# Reading a Nanobody Interface with a Streptomyces Metalloprotease

Our starting design is a 113-residue nanobody that sits across strands and loops of its target, a Streptomyces metalloprotease, using all three CDR loops and part of its framework.

The target, possibly one domain of the protein: MPARESTAAAVDYVLSIEYDIANLSPSGGSLTITAGGPCVEDGQRDFTVNDVRDAWPSWNDRISSFQGFNTCDVNHYEHQVRNGGDTTGPKRSMTTMGDMSNKTTGLTFG

The starting design: EVQLVESGGGVVQPGGSLRLSCVASRITSSSDAMAWYRQTPGNQRDWLATIYGGGRTLYADSVKGRFTVSRDNAKNTVYLQMNSLRPEDTALYYCRDGISGYWGQGTLVTVSS

Modelled complex:
């Protein structure tokens, strides 16, 4: 899916779409995360959501599948990114998240 | 949370130069991308440039060759060097760190003779 373009806000690149339900199903709702540039393939973290509760409080501990866009691999963290904990590791997408299902508080994109 | 402070704006003649600064207070280890935007009255913010933690840069066509983004990670500061300024560069300039949706007051650049 190409990056979303908005006439009401700054030009944003879609980094991921996060889903409440497995298999990228939108029926439980979805969250689109955007930024001011794509991910670049340099082996480093490009973007961080330290805590989903800061901007999207209803999404804490809710993500069960996701798809990255604009060359982003997405890492999902059990805790705030600064606090660490279990992670999915960087993945382009996951249709099921196993032990991380419904546990995500932090994300990084790279 | 992240706090952003833009500075360095002012009044300059066409053909002049300014350097803007953006100081970011980061809560996590920072290699995140930082971006500059500008806004004129009645218009949406336009993306100008992005610098990534590894140093790679991207520029909008409208500023390529005239503006240079750089960073000093020890100071958590990103700079926008603006050269060959034109009246149409007059705008309020904002920085953005990663995916923060928060927009501060910005720093005003006026290019006028």
């Amino acid at each position: 899916m190409p990056a979303r373009e908005s006439t009401a806000a700054a030009v944003d690149y879609v980094l991921s779409i996060e889903y409440d339900i497995a298999n990228l199903s939108p029926s439980g709702g979805s969250l689109t995360i955007t930024a001011g540039g794509p991910c670049v393939e340099d082996g480093q973290r490009d973007f961080t959501v330290n805590d989903v509760r800061d901007a999207w409080p209803s999404w804490n501990d809710r993500i069960s599948s996701f798809q990255g866009f604009n060359t982003c691999d997405v890492n999902h963290y059990e805790h705030q990114v600064r606090n660490g904990g279990d992670t999915t590791g960087p993945k382009r997408s996951m249709t099921t998240m196993g032990d991380m299902s419904n546990k995500t508080t932090g994300l990084t994109f790279g | 949370e992240v706090q952003l402070v833009e500075s360095g704006g002012g009044v300059v003649q066409p053909g002049g130069s300014l350097r803007l600064s953006c100081v970011a207070s980061r809560i996590t280890s920072s290699s995140d991308a930082m971006a500059w935007y500008r806004q004129t009255p009645g218009n949406q913010r336009d993306w100008l440039a992005t610098i990534y933690g590894g140093g790679r840069t991207l520029y909008a066509d409208s500023v390529k060759g005239r503006f240079t983004v750089s960073r000093d990670n020890a100071k958590n500061t990103v700079y926008l060097q603006m050269n060959s300024l034109r009246p149409e560069d007059t705008a309020l300039y904002y920085c953005r760190d990663g995916i923060s949706g928060y927009w501060g007051q910005g720093t005003l650049v006026t290019v006028s003779s």

All structures and binding effects here are computed, and none has been measured. Numbering runs sequentially along each chain, not by an antibody scheme. Target residues are always identified as such; the rest are the binder's.

In CDR1, Ala33 pairs backbone to backbone with target Asp46. Tyr52 of CDR2 lies against target Val40, Asp46 and Phe47. In CDR3, Arg96 forms a salt bridge with target Asp12, and Ile99 covers a hydrophobic patch. Each design is made from, and compared with, the best so far, called the parent sequence.

## Contacts across the three loops

Q: Thr50 and Tyr52 hydrogen-bond to the target backbone at Gly36 and Pro38, respectively. Does leucine in place of Thr50, with tryptophan in place of Tyr52, improve predicted affinity?

A: No, predicted affinity drops, and no reliable pose emerges. Losing both hydroxyls may be responsible, though the two changes cannot be separated.

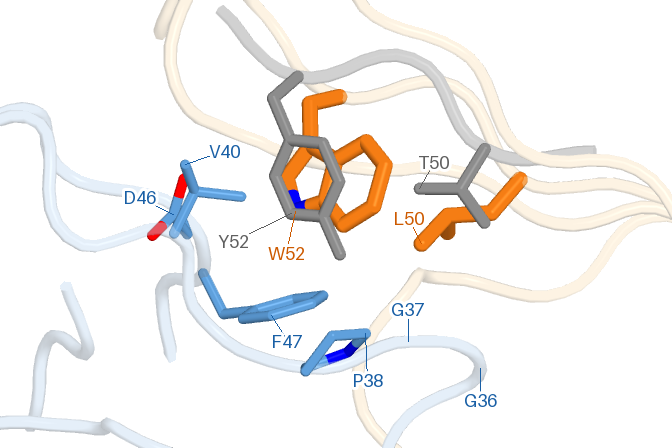
Leucine at 50 and tryptophan at 52 near target Gly36, Pro38 and Phe47, with old side chains gray, new ones orange and target residues blue. These views use one predicted model apiece and draw its polar contacts as dashes; the description keeps to bonds found in a majority of the models.

Q: Ile99 rests on target Ile33, Phe47, Val49 and Phe109. Would passing over tryptophan in place of Ile99 mean missing a better design?

A: No, predicted binding is about the same, so the parent sequence stands. Tryptophan meets target Thr48, Val49, Ala55 and Trp56 and hydrogen-bonds to the backbone of target Thr48, apparently an even trade.

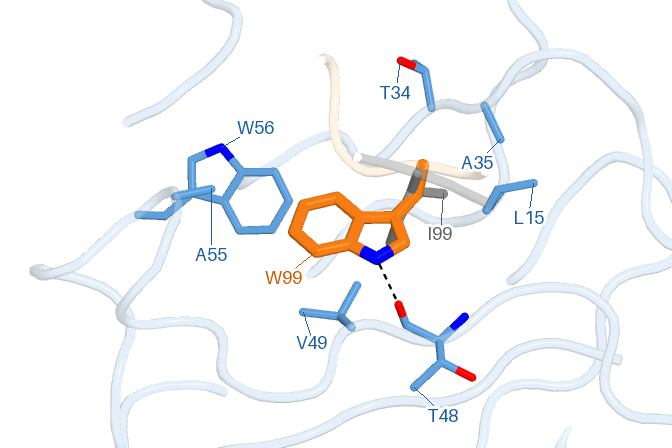
Tryptophan in place of Ile99, with target Thr48, Val49, Ala55 and Trp56.

Q: Ser31 hydrogen-bonds to the backbone of target Arg45. Does glycine in place of Ser31 weaken or strengthen modelled binding?

A: It strengthens modelled binding, and Gly31 is carried forward. Glycine only grazes target Arg45, but Asp32 gains a hydrogen bond to the backbone of target Thr48, and Thr50 settles against target Gly36. Perhaps the neighbours seat better without the serine's bond.

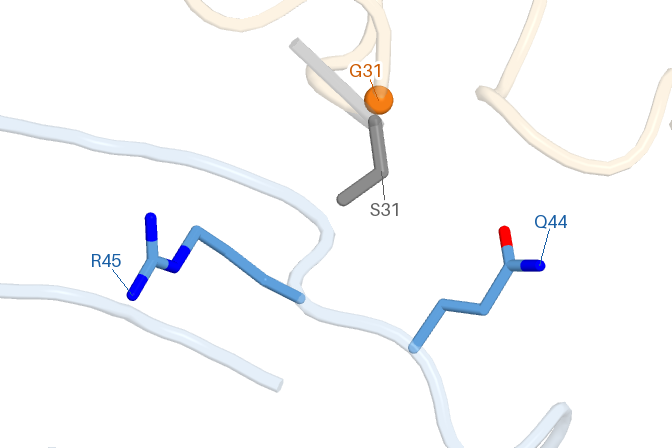
Glycine in place of Ser31, with target Gln44 and Arg45.

Q: Gly98 brushes target Thr34, Ala35, Gly36 and Phe47. Were the binder to carry lysine in place of Gly98, how would it fare?

A: Far worse than the parent sequence, by prediction. The binder cannot be placed with confidence, plausibly because a long, charged side chain finds no room here.

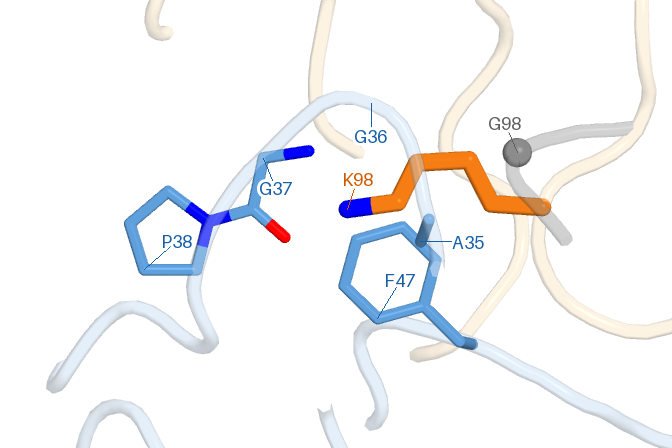
Lysine in place of Gly98, laid onto the earlier pose beside target Ala35, Gly36 and Phe47.

Q: Tyr52 both touches and hydrogen-bonds to target Pro38, while Gly98 skims the target. What affinity shift is expected from phenylalanine in place of Tyr52 plus tryptophan in place of Gly98?

A: A large predicted decrease, with no dependable pose. Crowding at 98 would fit the lysine result, though the missing hydroxyl may contribute.

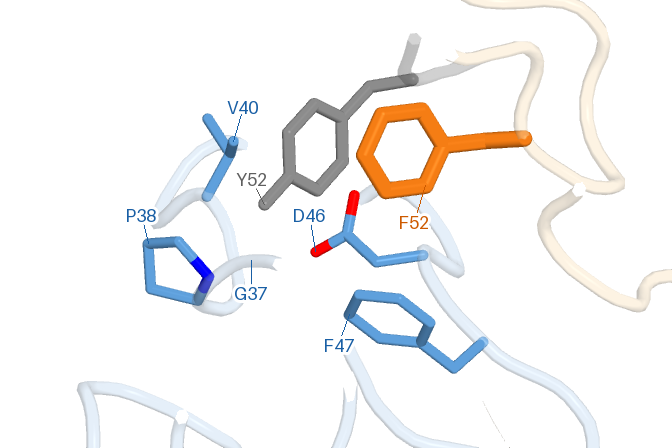
Phenylalanine in place of Tyr52, with target Pro38, Val40, Asp46 and Phe47.

Q: Ala33 pairs with the backbone of target Asp46 and touches target Phe47. Is weaker binding predicted with valine in place of Ala33?

A: Yes, much weaker binding is predicted, and the pose becomes uncertain. Where two backbones approach so closely, valine's branch probably fits poorly.

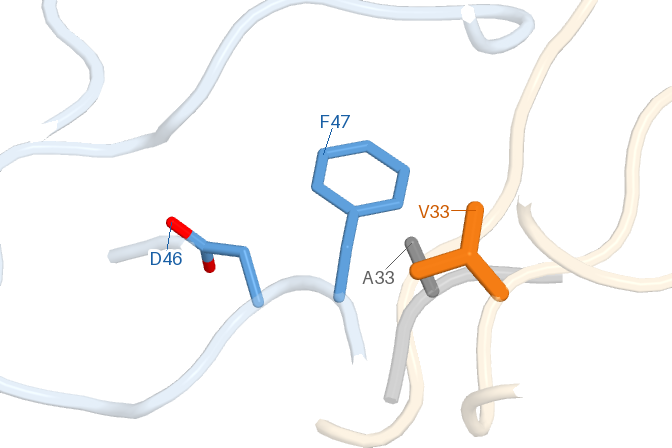
Valine in place of Ala33, with target Asp46 and Phe47.

## Along the target strand from Phe47 to Val49

Q: Asp32 lies against target Phe47 and hydrogen-bonds to both side chain and backbone of target Thr48. Can you tell whether phenylalanine in place of Asp32 improves computed affinity?

A: Computed affinity drops. The ring scarcely reaches target Arg45 and Asp46. Ile99 gains contact with target Thr48, but Thr50 stops packing against target Gly36, and Ser100 loses its backbone bond to target Thr34. The ring seems to disturb the fit while offering little in return.

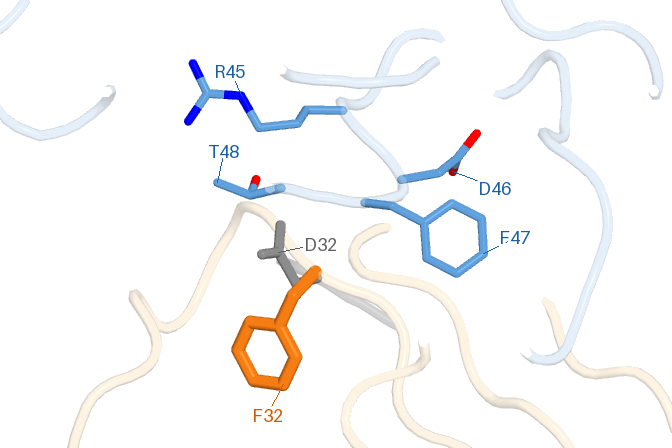
Phenylalanine in place of Asp32, with target Arg45 through Thr48.

Q: Ile99 covers its hydrophobic patch, and Ser100 pairs with the backbone of target Thr34. Would skipping tryptophan in place of Ile99, combined with leucine in place of Ser100, mean missing a better design?

A: Yes, it is predicted to bind better, and both changes are kept. Leu100 now packs against target Ala35, Phe47 and Val49, while Trp99 meets target Thr48, Asn50 and Arg82. The backbones of Gly98 and Leu100 both pair with target Thr48, and Tyr37 bonds to the backbone of target Gly36. Leucine appears to take over isoleucine's hydrophobic role in a rearranged loop; whether it needs the tryptophan is untested.

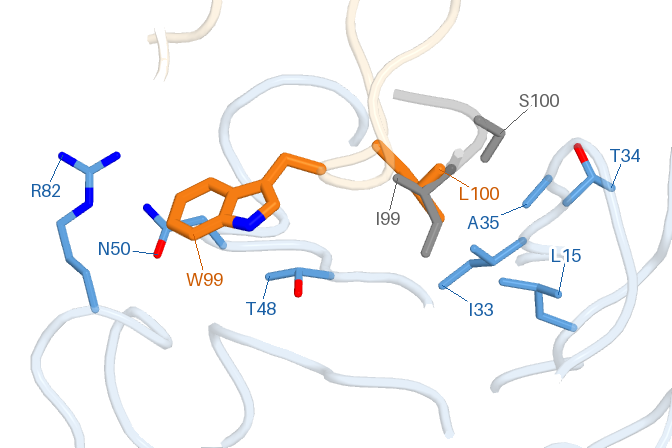
Tryptophan at 99 and leucine at 100 near target Ala35, Thr48 and Asn50, with the old binder laid onto the new pose.

Q: With Leu100 against target Ala35, Phe47 and Val49, does threonine in place of Leu100 weaken or strengthen predicted binding?

A: Predicted binding weakens. Threonine holds no lasting contact, and the new bonds from Tyr37 and Gly98 vanish. This suggests that the larger, nonpolar leucine anchors the loop.

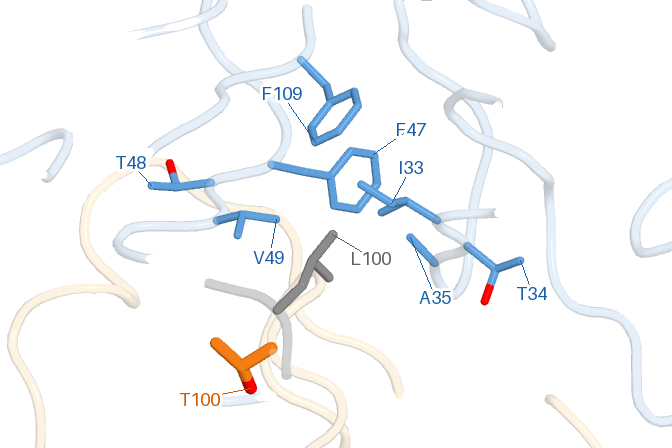
Threonine in place of Leu100, with target Ala35, Phe47 and Val49.

Q: Asp32 touches target Arg45 through Phe47 and bonds to target Thr48; Tyr102 touches and hydrogen-bonds to target Asp54. What is the expected effect on affinity of glutamate in place of Asp32 with phenylalanine in place of Tyr102?

A: A predicted increase, and both join the parent sequence. Glu32 lies along target Arg45 through Thr48, keeping one hydrogen bond to the threonine. Phe102 still touches target Asp54, without the bond. These contacts do not reveal which change helps.

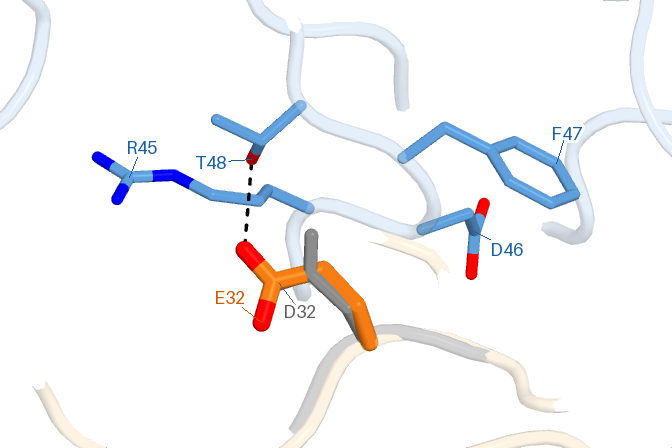
Glutamate in place of Asp32, with target Arg45 through Thr48.

## Around target Val40 and Asp12

Q: Tyr52 bonds to target Pro38 and covers target Val40, Asp46 and Phe47. How would the binder fare with glycine in place of Tyr52?

A: It is predicted to fare far worse, and no trustworthy pose remains. Glycine removes both ring and hydroxyl, so this side chain is probably a main support of the interface.

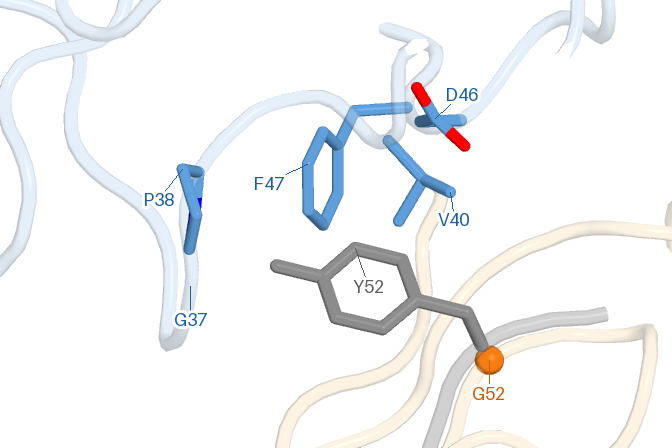
Glycine in place of Tyr52, with target Pro38, Val40, Asp46 and Phe47.

Q: Arg56 touches target Val40, while Arg96 bridges to target Asp12 and bonds to the backbone of target Thr34. Is weaker binding expected from isoleucine in place of Arg56 with tyrosine in place of Arg96?

A: Yes, far weaker binding is predicted, without a convincing pose. The lost salt bridge is a reasonable suspect, but neither change is tested alone.

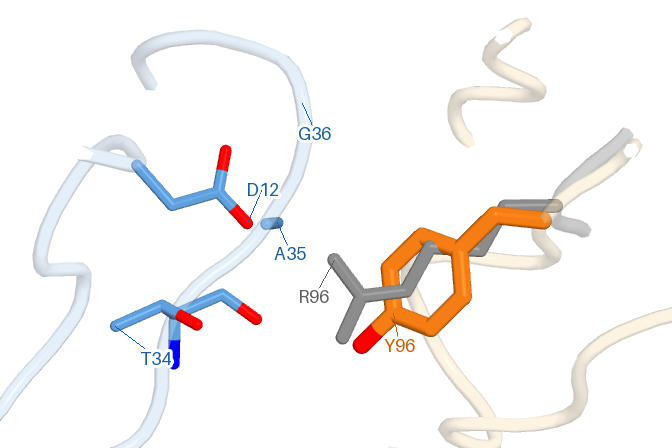
Tyrosine in place of Arg96, laid onto the earlier pose beside target Asp12 and Thr34.

## The flanks of the interface

Q: Glu32 lies along target Arg45 through Thr48, whereas Tyr59 has no regular partner. Does proline in place of Glu32, with asparagine in place of Tyr59, improve predicted affinity?

A: No, predicted affinity falls sharply. Proline only brushes target Arg45 and Asp46, and Asn59 stays unengaged. Trp99 loses target Thr48, although Leu100 gains target Phe109. Proline may distort the backbone next to Ala33, but an indirect effect from position 59 remains possible.

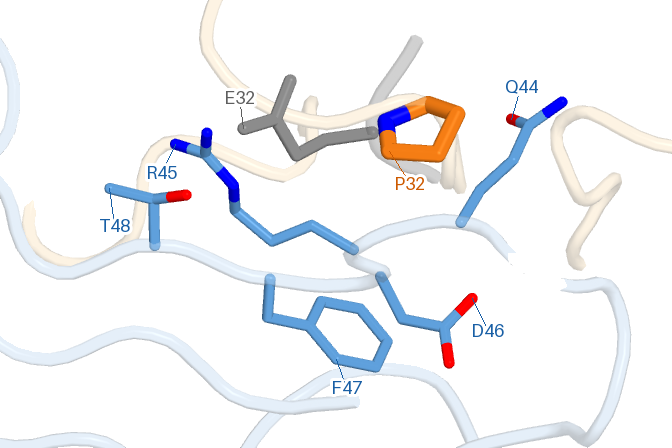
Proline in place of Glu32, with target Gln44 through Thr48.

Q: Gly31 grazes target Gln44 and Arg45, and Leu58 rests on target Pro38. Would we miss a better design by omitting isoleucine in place of both Gly31 and Leu58?

A: No, modelled binding is about the same, and neither is kept. Ile31 lightly touches target Arg45, and Ile58 skims target Tyr13 and Gly36 through Pro38. Both positions seem tolerant, so smallness alone is unlikely to explain glycine's earlier benefit.

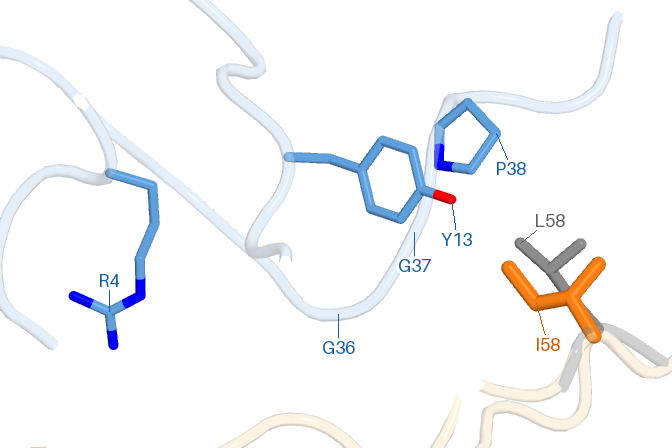
Isoleucine in place of Leu58, with target Tyr13 and Gly36 through Pro38.

Q: Phe102 leans on target Asp54. Does leucine in place of Phe102 weaken or strengthen computed binding?

A: Computed binding weakens. Leucine makes no consistent contact, which suggests that reaching this target helix takes a ring such as phenylalanine's or tyrosine's.

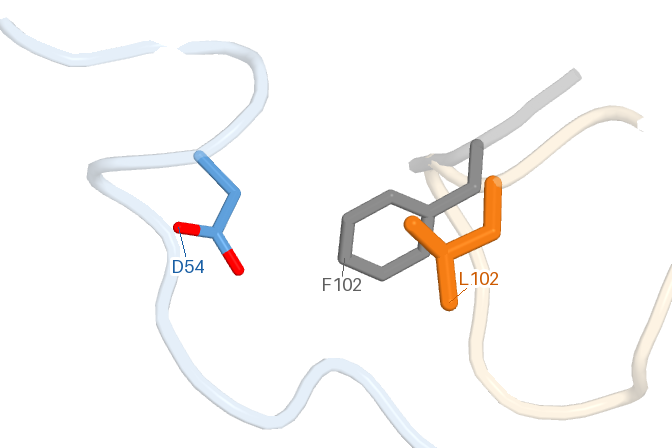
Leucine in place of Phe102, with target Asp54.

## Around target Asp46 and Phe47

Q: Ala33 pairs with target Asp46, and Arg96 bridges to target Asp12. What is expected of affinity with asparagine in place of Ala33 and valine in place of Arg96?

A: A steep predicted decrease. Asn33 still bonds to the backbone of target Asp46 and touches target Phe47, but Val96 finds no stable partner, and Glu32 stops packing along target Arg45 through Phe47. Lost charge pairing and a displaced CDR1 could both contribute.

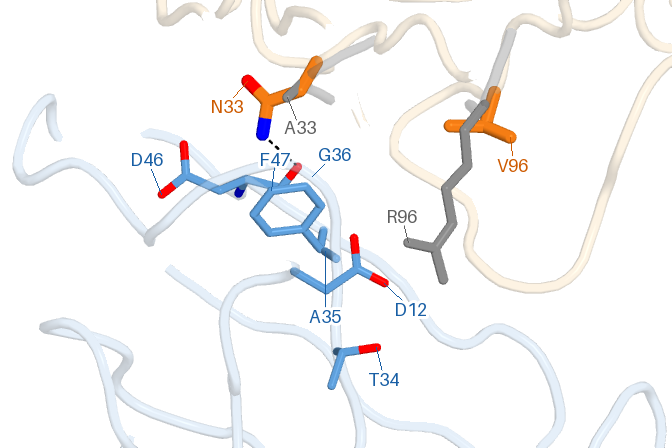
Asparagine at 33 and valine at 96, with target Asp12, Thr34, Asp46 and Phe47.

Q: Gly98 pairs with the backbone of target Thr48, and Gly101 just reaches target Ala55. Would you anticipate lower predicted affinity with glutamine in place of Gly98 and alanine in place of Gly101?

A: Yes, predicted affinity is much lower, and the pose is unresolved. That fits a need for glycine at 98, without clearing the alanine.

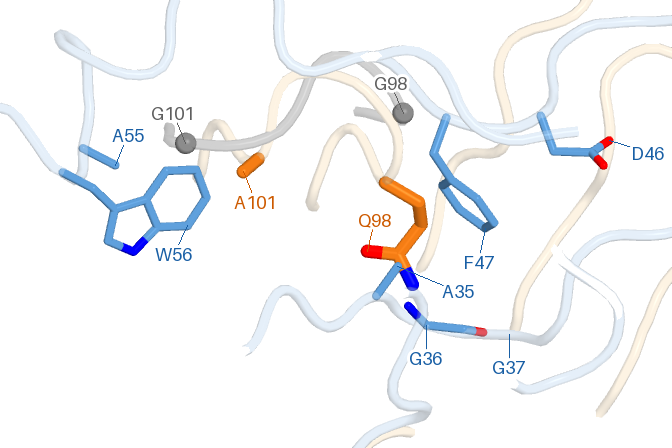
Glutamine at 98 and alanine at 101, laid onto the earlier pose beside target Gly36, Phe47 and Ala55.

Q: Tyr52 hydrogen-bonds to the backbone of target Pro38; Tyr59 has no lasting contact. Does phenylalanine in place of Tyr52, with methionine in place of Tyr59, improve modelled affinity?

A: No, modelled affinity drops. Phe52 packs against target Pro38, Val40, Asp46 and Phe47 but cannot make the hydrogen bond, and Met59 stays unengaged. The missing hydroxyl is the likelier cause, though it is not isolated.

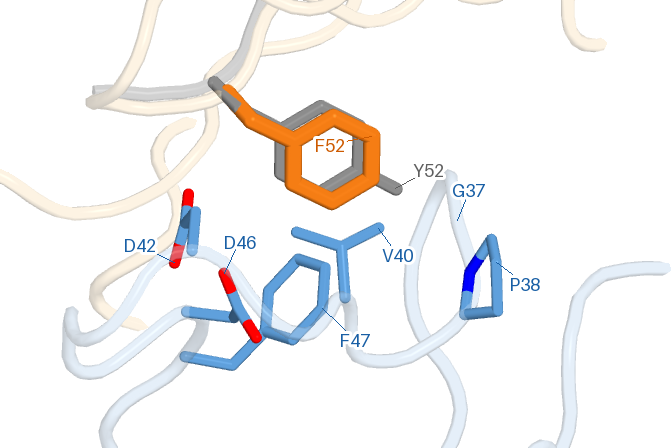
Phenylalanine in place of Tyr52, with target Pro38, Val40, Asp46 and Phe47.

Q: Glu32 runs along target Arg45 through Thr48 and hydrogen-bonds to that threonine. Would leaving out arginine in place of Glu32 mean missing a better design?

A: Yes, it is predicted to bind better, and it is kept. Arg32 packs only against target Asp46, and Arg56 leaves target Val40, but the backbones of Ala33 and Gly53 each gain a hydrogen bond to target Asp46. A positive neighbour may suit that aspartate better than a negative one, and the old bond to target Thr48 appears dispensable.

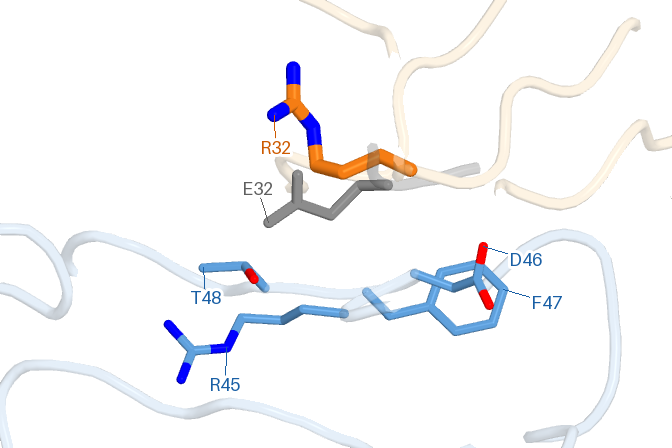
Arginine in place of Glu32, with target Arg45 through Thr48.

## The whole interface

That last design is the best overall and is predicted to bind far better than the start. It carries Gly31, Arg32, Trp99, Leu100 and Phe102, and its interface is modelled with confidence.

Its sequence: EVQLVESGGGVVQPGGSLRLSCVASRITSSGRAMAWYRQTPGNQRDWLATIYGGGRTLYADSVKGRFTVSRDNAKNTVYLQMNSLRPEDTALYYCRDGWLGFWGQGTLVTVSS

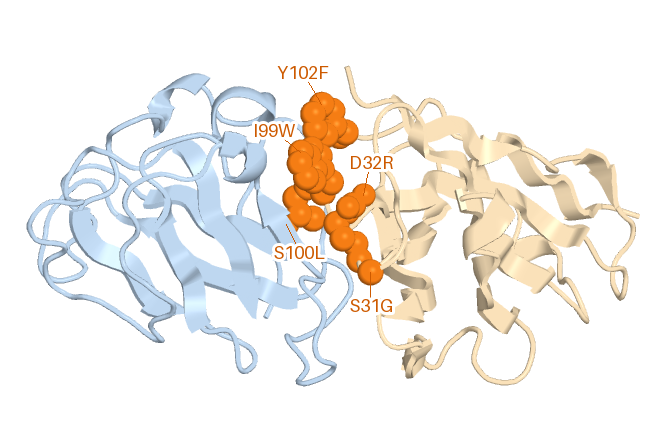
The final complex, with the target pale blue, the binder pale orange and side chains that differ from the start as orange spheres.

What, then, does this target want? The predictions favor backbone pairing, from Ala33 to target Asp46 and from Gly98 and Leu100 to target Thr48. They favor alanine at 33 and glycine at 98, where space seems scarce, and nonpolar leucine at 100 against target Ala35, Phe47 and Val49. They also favor tyrosine at 52, probably for both ring and hydroxyl, an aromatic ring at 102, and arginine at 32 beside target Asp46. The salt bridge from Arg96 to target Asp12 looks worth preserving, though that evidence comes from paired changes.

Positions 31, 58 and 99 appear more forgiving. The predictions argue against adding bulk at 33 or 98, stripping the side chain from 52, putting small, polar threonine at 100, or placing phenylalanine, and probably proline, at 32.